The target is a bacterial SCP2 domain-containing protein.

Target sequence: MSTPEQIFTEMNDRITKEKASKINSTYLFDIGGDGGGKWFADLTRAEGPYIEKKDAEAKCTITVPKAEDWVAIASGKLNATSAFMQGKIKVKGDMSLAMKLQSLLS

Starting nanobody, numbered sequentially along the chain: QVQLQESGGGLEQAGDSLRLSCAASGLTSDTYSMGWFRQAPGKEREFVAYISRTGRLTYYTNSVKGRFTISRDNAKNTVYLQMNSLKPEDTAVYYCARHEGLGNPDDEELYGYWGQGTQVTVSS

Backbone model:
């Protein structure tokens, strides 16, 4: 099973300048459990890498208390909307950015 | 509809090299992460190698590390598996497959499209 760090490394590799500019905002990912931590995504940057492991204020904070739930969402085993409805993701801040999470992961 | 076509399989001697190709066709505006799996006679299909959408990230099963190299040419929608220092235990049908998400490269359930396979036979 991939770790959260491996997932965010591949997310960094995947995010295009076009996708970043369309979102043009900031996320904080707060992943709990073993291998967890905080990752800050700054999609306002002109070019990548867009994500770094650090704590920072963001327009949208996505909290996933269990690392395995984050990996399941990112790998496509669990849909992000379904995860939110099941209470596996908690959102603070701009809800319109939270709705774009699945797009960010694709 | 997406179709994957493997090619390049054949009969080789131990120690030889072989390159497999996987060409993707259909309505595609995006690239996808891809994997190679193999199935030896009487065995379960197993993960071999994975390559990210851009080609910059790769993962290998332990038994092929240092011998096999996965690569891609996105202009041609093609993924390659360079197999060096072949061993008889590499004998298998090799399948390419399209990964539908991020991570967990060895989880077959995360691959939505599969090729028909190409036979690689390595004699001692």
């Amino acid at each position: 099973m991939s770790t959260p760090e491996q997932i965010f490394t591949e997310m960094n590799d995947r995010i295009t300048k076009e996708k970043a500019s369309k979102i043009n905002s900031t996320y904080l990912f707060d992943i709990g459990g073993d291998g967890g931590g905080k990752w800050f995504a700054d999609l306002t940057r002109a070019e990548g890498p867009y994500i770094e492991k650090k704590d920072a204020e963001a327009k949208c904070t996505i909290t996933v208390p269990k690392a395995e739930d984050w990996v399941a969402i990112a790998s496509g085993k669990l849909n992000a909307t379904s995860a939110f409805m099941q209470g596996k993701i908690k959102v603070k801040g701009d809800m319109s950015l939270a709705m774009k999470l699945q797009s960010l992961l694709s | 509809q997406v179709q994957l076509q493997e090619s390049g399989g054949g009969l080789e001697q131990a120690g030889d090299s072989l390159r497999l190709s996987c060409a993707a066709s259909g309505l595609t505006s995006d690239t996808y992460s891809m994997g190679w799996f193999r199935q030896a006679p009487g065995k379960e299909r197993e993960f071999v190698a994975y390559i990210s959408r851009t080609g910059r990230l790769t993962y290998y099963t332990n038994s092929v590390k240092g011998r096999f190299t996965i690569s891609r040419d996105n202009a041609k929608n093609t993924v390659y598996l360079q197999m060096n220092s072949l061993k008889p235990e590499d004998t298998a049908v090799y399948y390419c497959a399209r990964h539908e998400g991020l991570g967990n490269p060895d989880d077959e359930e995360l691959y939505g499209y599969w090729g028909q396979g190409t036979q690689v036979t390595v004699s001692s």

All structures here, and every gain or loss in binding, are computed rather than measured.

The first mutant is L57A+G103K+D107P. In the starting template, L57 of CDR2 rests against target T9, E10 and D13. In CDR3, G103 grazes the target and D107 forms a salt bridge with target K77. With these mutations in place, the binder is predicted to fall far behind the template. No reliable pose emerges. Less side-chain contact, a crowded glycine site and the loss of a charge pair could each contribute.

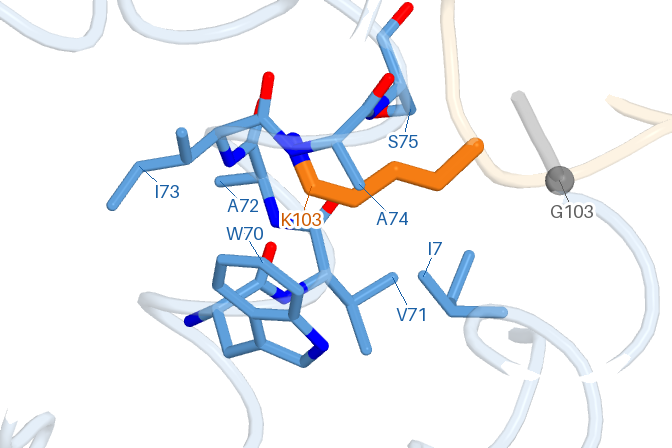
G103K laid onto the template's pose near target I7, A74 and S75, with the old side chain gray, the new one orange and target residues blue. Each close-up shows one of several predicted models, with close polar atoms joined by dashes; only those that persist from model to model count as bonds in the text.

Next comes S52R+L110R. The binder's S52 hydrogen-bonds to target D13, while L110 leans on target S75 and K77. What follows is a large drop in predicted binding, with no dependable placement. Arginine may be too long to replace serine's close bond, and at 110 it could bring positive charge up against the target's lysine.

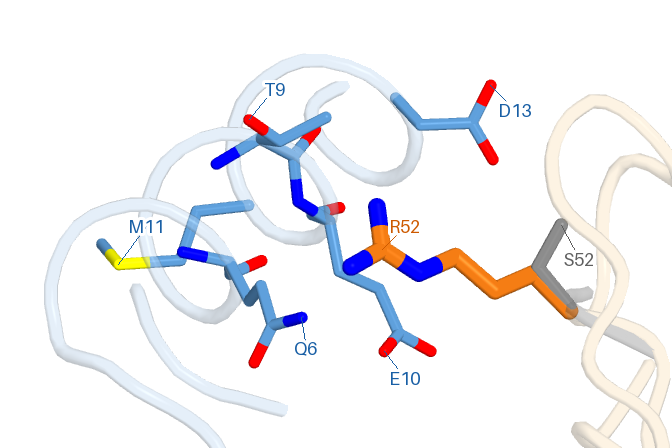
S52R overlaid on the template's pose, near target T9, E10 and D13.

R53K+T54A+N104S touches two loops. R53 lies against the like-charged target R14, T54 hydrogen-bonds to target D13, and N104 contacts target M1 and bonds to target S2. This is probably a much worse binder, and its position is uncertain. Alanine lacks threonine's hydroxyl, a plausible cost, though the other mutations may share the blame.

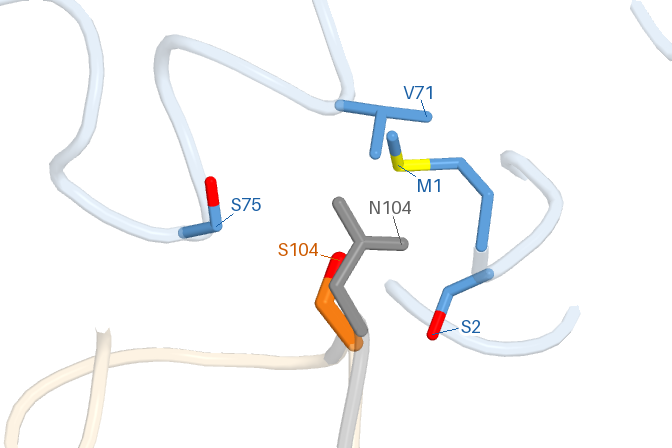
N104S with target M1, S2, V71 and S75.

R53Y+L57I changes the arginine beside target R14 and the leucine over target T9, E10 and D13. In a word, the prediction is "better", and this mutant becomes the template. Y53 bonds to target D13 through its backbone, and I57 keeps contact with target T9 and E10. The binder's T31 and T54 gain backbone hydrogen bonds to target R14 and D13, respectively. Relieved repulsion or a better-seated CDR2 could explain the gain, but neither mutation is tested alone.

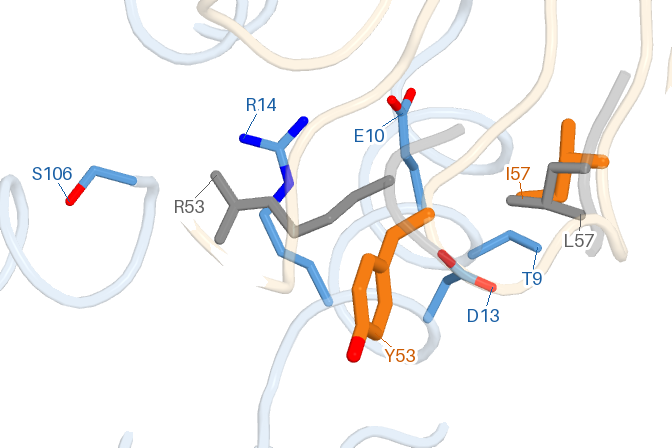
L57I and R53Y with target T9, E10, D13 and R14.

S52R+L102W replaces the serine bonded to target D13 and a CDR3 leucine nestled among target E10, M11, R14, A74 and L105. That leucine's backbone also bonds to the backbone of target A74 and S75. The predicted verdict is a badly impaired binder, with no trustworthy pose. Tryptophan may overfill the leucine's niche, although S52R has already appeared in one poor mutant.

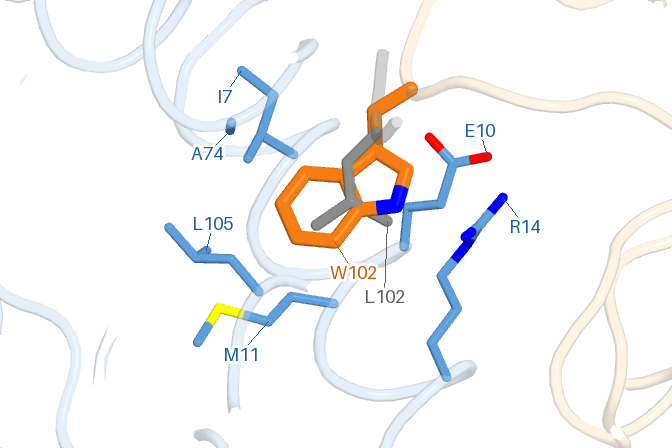
L102W among target I7, E10, M11, R14, A74 and L105.

In the template, S33 of CDR1 hydrogen-bonds to target E10 and R14, and I57 lies against target T9 and E10. S33E+I57Q brings a steep loss of predicted affinity and no settled pose. A glutamate at 33 would likely repel target E10, while glutamine makes position 57 more polar.

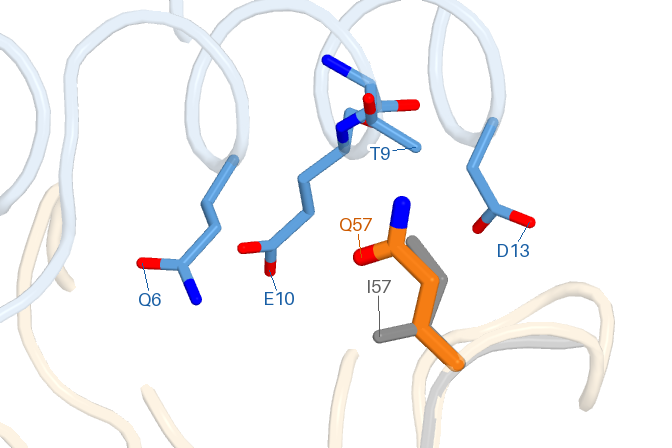
I57Q set onto the template's pose, near target Q6, T9, E10 and D13.

Y53G+G101K alters two residues that bond through their backbones, Y53 to target D13 and G101 to target R14. Carrying this pair, the binder appears far weaker than the template in the prediction, and cannot be placed with confidence. Backbone bonds depend on loop shape, so moving glycines in and out may disturb them.

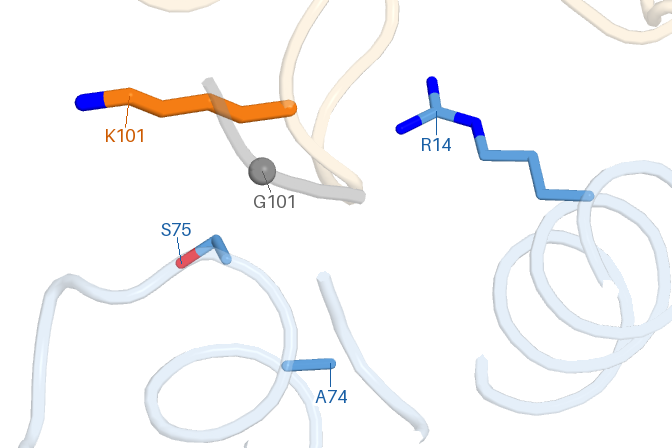
G101K with target R14, A74 and S75.

Y50R+L110P changes a tyrosine that touches and hydrogen-bonds to target E10, along with the leucine against target S75 and K77. The expected result is severely impaired binding, and the pose is unresolved. Arginine could in principle pair with target E10, but it gives up the ring, and proline may bend CDR3 out of shape.

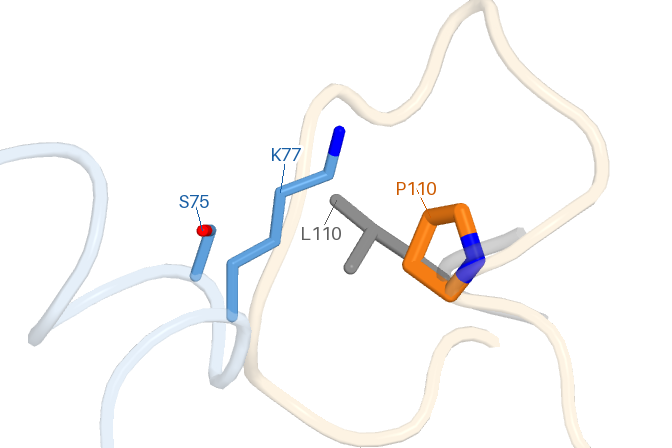
L110P superimposed on the template's pose beside target S75 and K77.

T31K+Y50H+L110K revisits those two sites and adds T31, which touches target R14 and bonds to it through the backbone. Here we probably have a much poorer binder, without a credible pose. Both lysines could meet positive target residues, and histidine may not reach target E10 as tyrosine does.

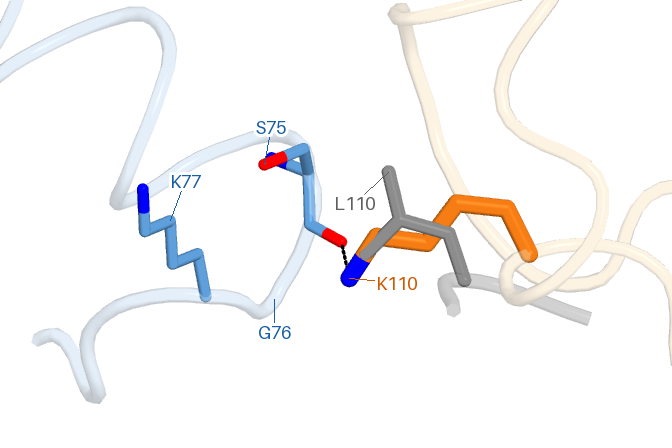
L110K with target S75, G76 and K77.

T31I+I57Y+G101R replaces both T31 and G101, whose backbones bond to target R14, plus the isoleucine on target T9 and E10. My summary of the prediction is "far worse". No convincing complex forms in the model. All three side chains grow, so crowding is possible, but it cannot be pinned on any one site.

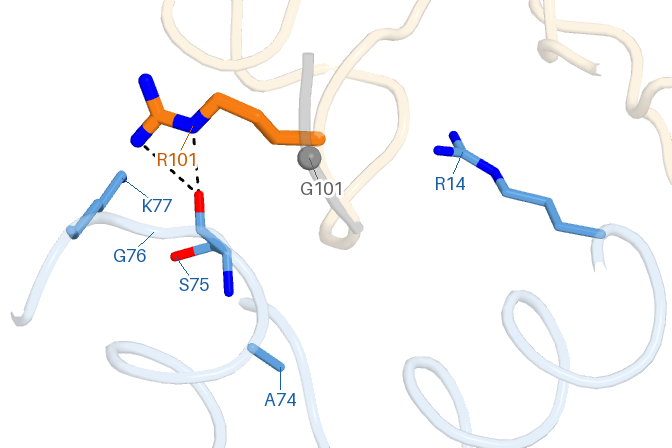
G101R with target R14 and the stretch from A74 to K77.

S33A+G103P concerns the serine bonded to target E10 and R14 and the glycine whose backbone now bonds to target E10. The computed verdict is heavy impairment, with the pose in doubt. The chemistry offers a likely reason: alanine has no hydroxyl, and proline has no backbone NH to offer a carboxylate.

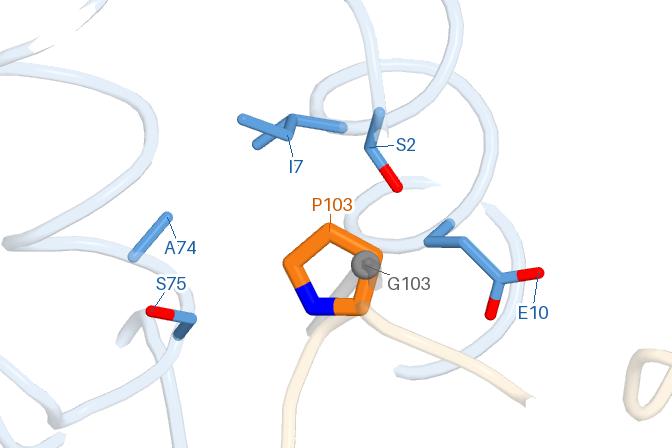
G103P near target S2, I7, E10, A74 and S75.

T54 holds target D13 through both side chain and backbone, while L110 sits on target S75 and K77. With T54E+L110M, predicted affinity falls sharply and no firm pose is found. Methionine is a fairly mild substitute for leucine, so I suspect the glutamate, which would face the target's negative aspartate.

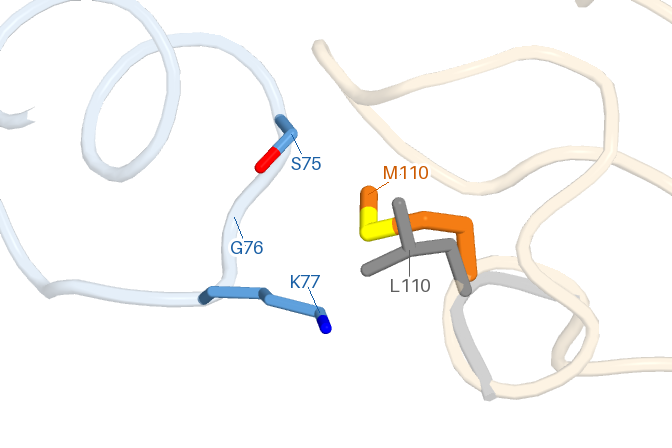
L110M mapped onto the template's pose beside target S75, G76 and K77.

Y53R+H99K+G101R restores the original arginine at 53 and changes two CDR3 residues. Beforehand, Y53 and G101 make backbone bonds to target D13 and R14, respectively, and H99 only brushes target R14. With this set in place, the binder is predicted to outbind the template, and so replaces it.

K99 forms a salt bridge with target E10, and R101 bonds to the backbone of target S75. R53 keeps the backbone bond to target D13, adds a bond to that residue's backbone, and rests against target D13 and R14. L102 also reaches target I7. In exchange, T31 loses its bond to target R14, Y50 its bond to target E10, and I57 its contact with target E10. The new salt bridge is an attractive explanation, but it is not isolated. G101R also appeared in a much weaker mutant, so an arginine there is evidently tolerable in the right company.

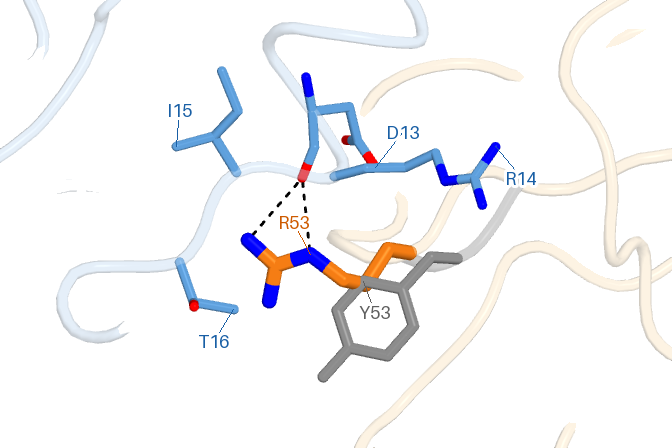
Y53R with target D13, R14, I15 and T16.

T54R+G103N changes the threonine holding target D13 and the glycine bonded to target E10. What follows in the model is a major loss of binding and no reliable pose. Arginine's charge suits an aspartate, but its length may not suit this site, and position 103 may have no room for a side chain.

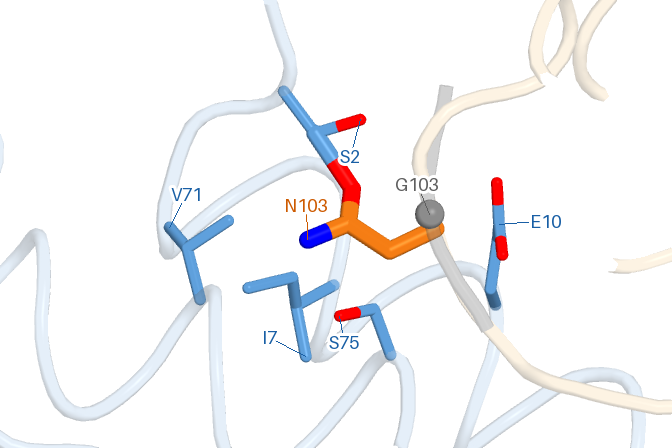
G103N near target S2, I7, E10, V71 and S75.

Y32R+N104D replaces a CDR1 tyrosine that has no lasting target contact and an asparagine whose backbone bonds to target S2. This is probably a better binder, and it becomes the template. D104 keeps the backbone bond, adds hydrogen bonds to the side chain and backbone of target S2, and rests against target M1 and S2. R32 lands near the like-charged target R14, which hardly explains a gain. The aspartate seems the likelier contributor, though the two arrive together.

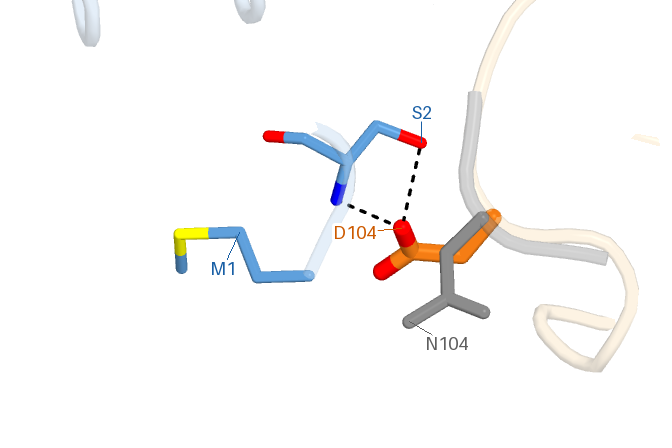
N104D with target M1 and S2.

S52T+E100Y alters the serine bonded to target D13 and a glutamate whose backbone bonds to target R14. The one-word prediction is "worse". T52 only skims target D13, and R53 loses contact with target R14, while Y100 keeps the backbone bond. Threonine's extra methyl may misalign the hydroxyl, and removing a negative charge near target R14 could also hurt.

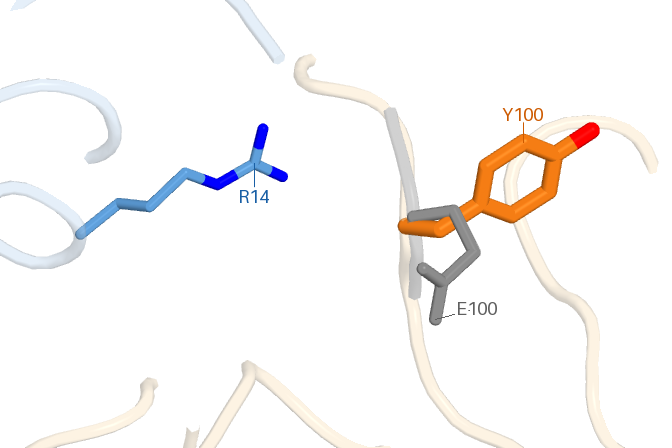
E100Y with target R14.

T54W+Y59M changes the threonine on target D13 and a tyrosine in faint contact with target Q6. The predicted verdict is an impaired binder. W54 loses the hydrogen bonds to target D13, and M59 makes no persistent contact. S52 also lets go of target D13, and R53 of target R14, suggesting that the bulky ring displaces its neighbors.

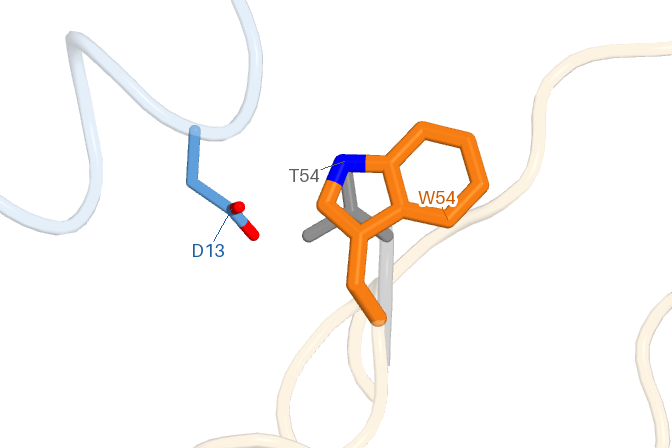
T54W with target D13.

D104 grips target M1 and S2, while E109 by now just grazes target K77. D104Q+E109R yields a loss of predicted affinity. Q104 retains most of the aspartate's contacts, but trades the bond to the backbone of target S2 for one to that of target M1. R109 has no stable contact. These small shifts do not clearly explain the loss, though reversing the charge near target K77 may contribute.

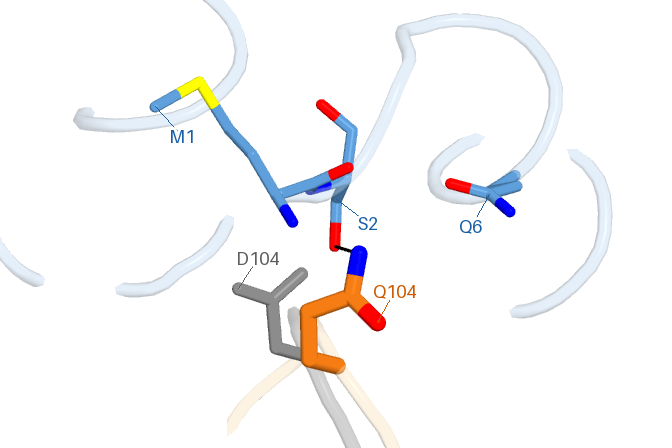
D104Q with target M1, S2 and Q6.

The best design overall is the Y32R+N104D mutant, which differs from the start by Y32R+L57I+H99K+G101R+N104D. It is predicted to bind far better than the starting nanobody, with a confidently modelled interface.

Final sequence: QVQLQESGGGLEQAGDSLRLSCAASGLTSDTRSMGWFRQAPGKEREFVAYISRTGRITYYTNSVKGRFTISRDNAKNTVYLQMNSLKPEDTAVYYCARKERLGDPDDEELYGYWGQGTQVTVSS

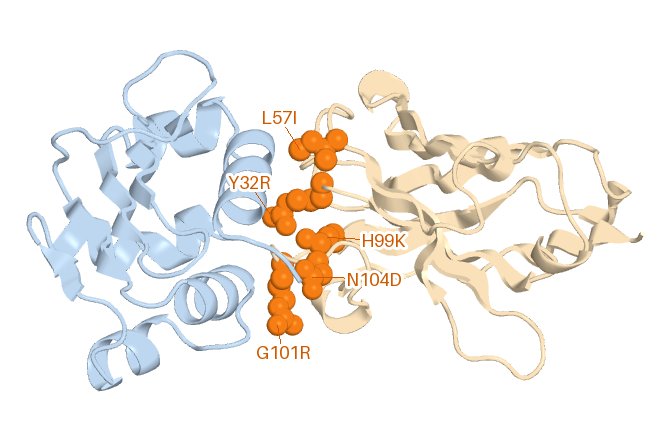
The final complex, with the target pale blue, the binder pale orange and the side chains that differ from the start as orange spheres.

The predictions favor a binder built around target E10, D13 and R14. At D13, they favor small hydroxyl side chains, the binder's S52 and T54, with R53 alongside. At E10, they favor a positive partner, K99, and the backbone of a glycine at 103. The backbone of the binder's E100 holds target R14, while L102 supplies a medium-sized hydrophobic side chain between target E10, M11, R14, A74 and L105.

Around this center, the favored design has a short acidic D104 at target M1 and S2, a long hydrogen-bond donor, R101, reaching the backbone of target S75, and an acidic D107 paired with target K77.

The predictions argue against larger side chains at binder positions 52, 54, 102 and 103, acids facing target E10 or D13, positive charges near target K77, and prolines in CDR3. Every mutant also carrying a change at binder position 33, 50 or 110 fares poorly. Since the mutations always come in groups, these preferences are inferences from combinations.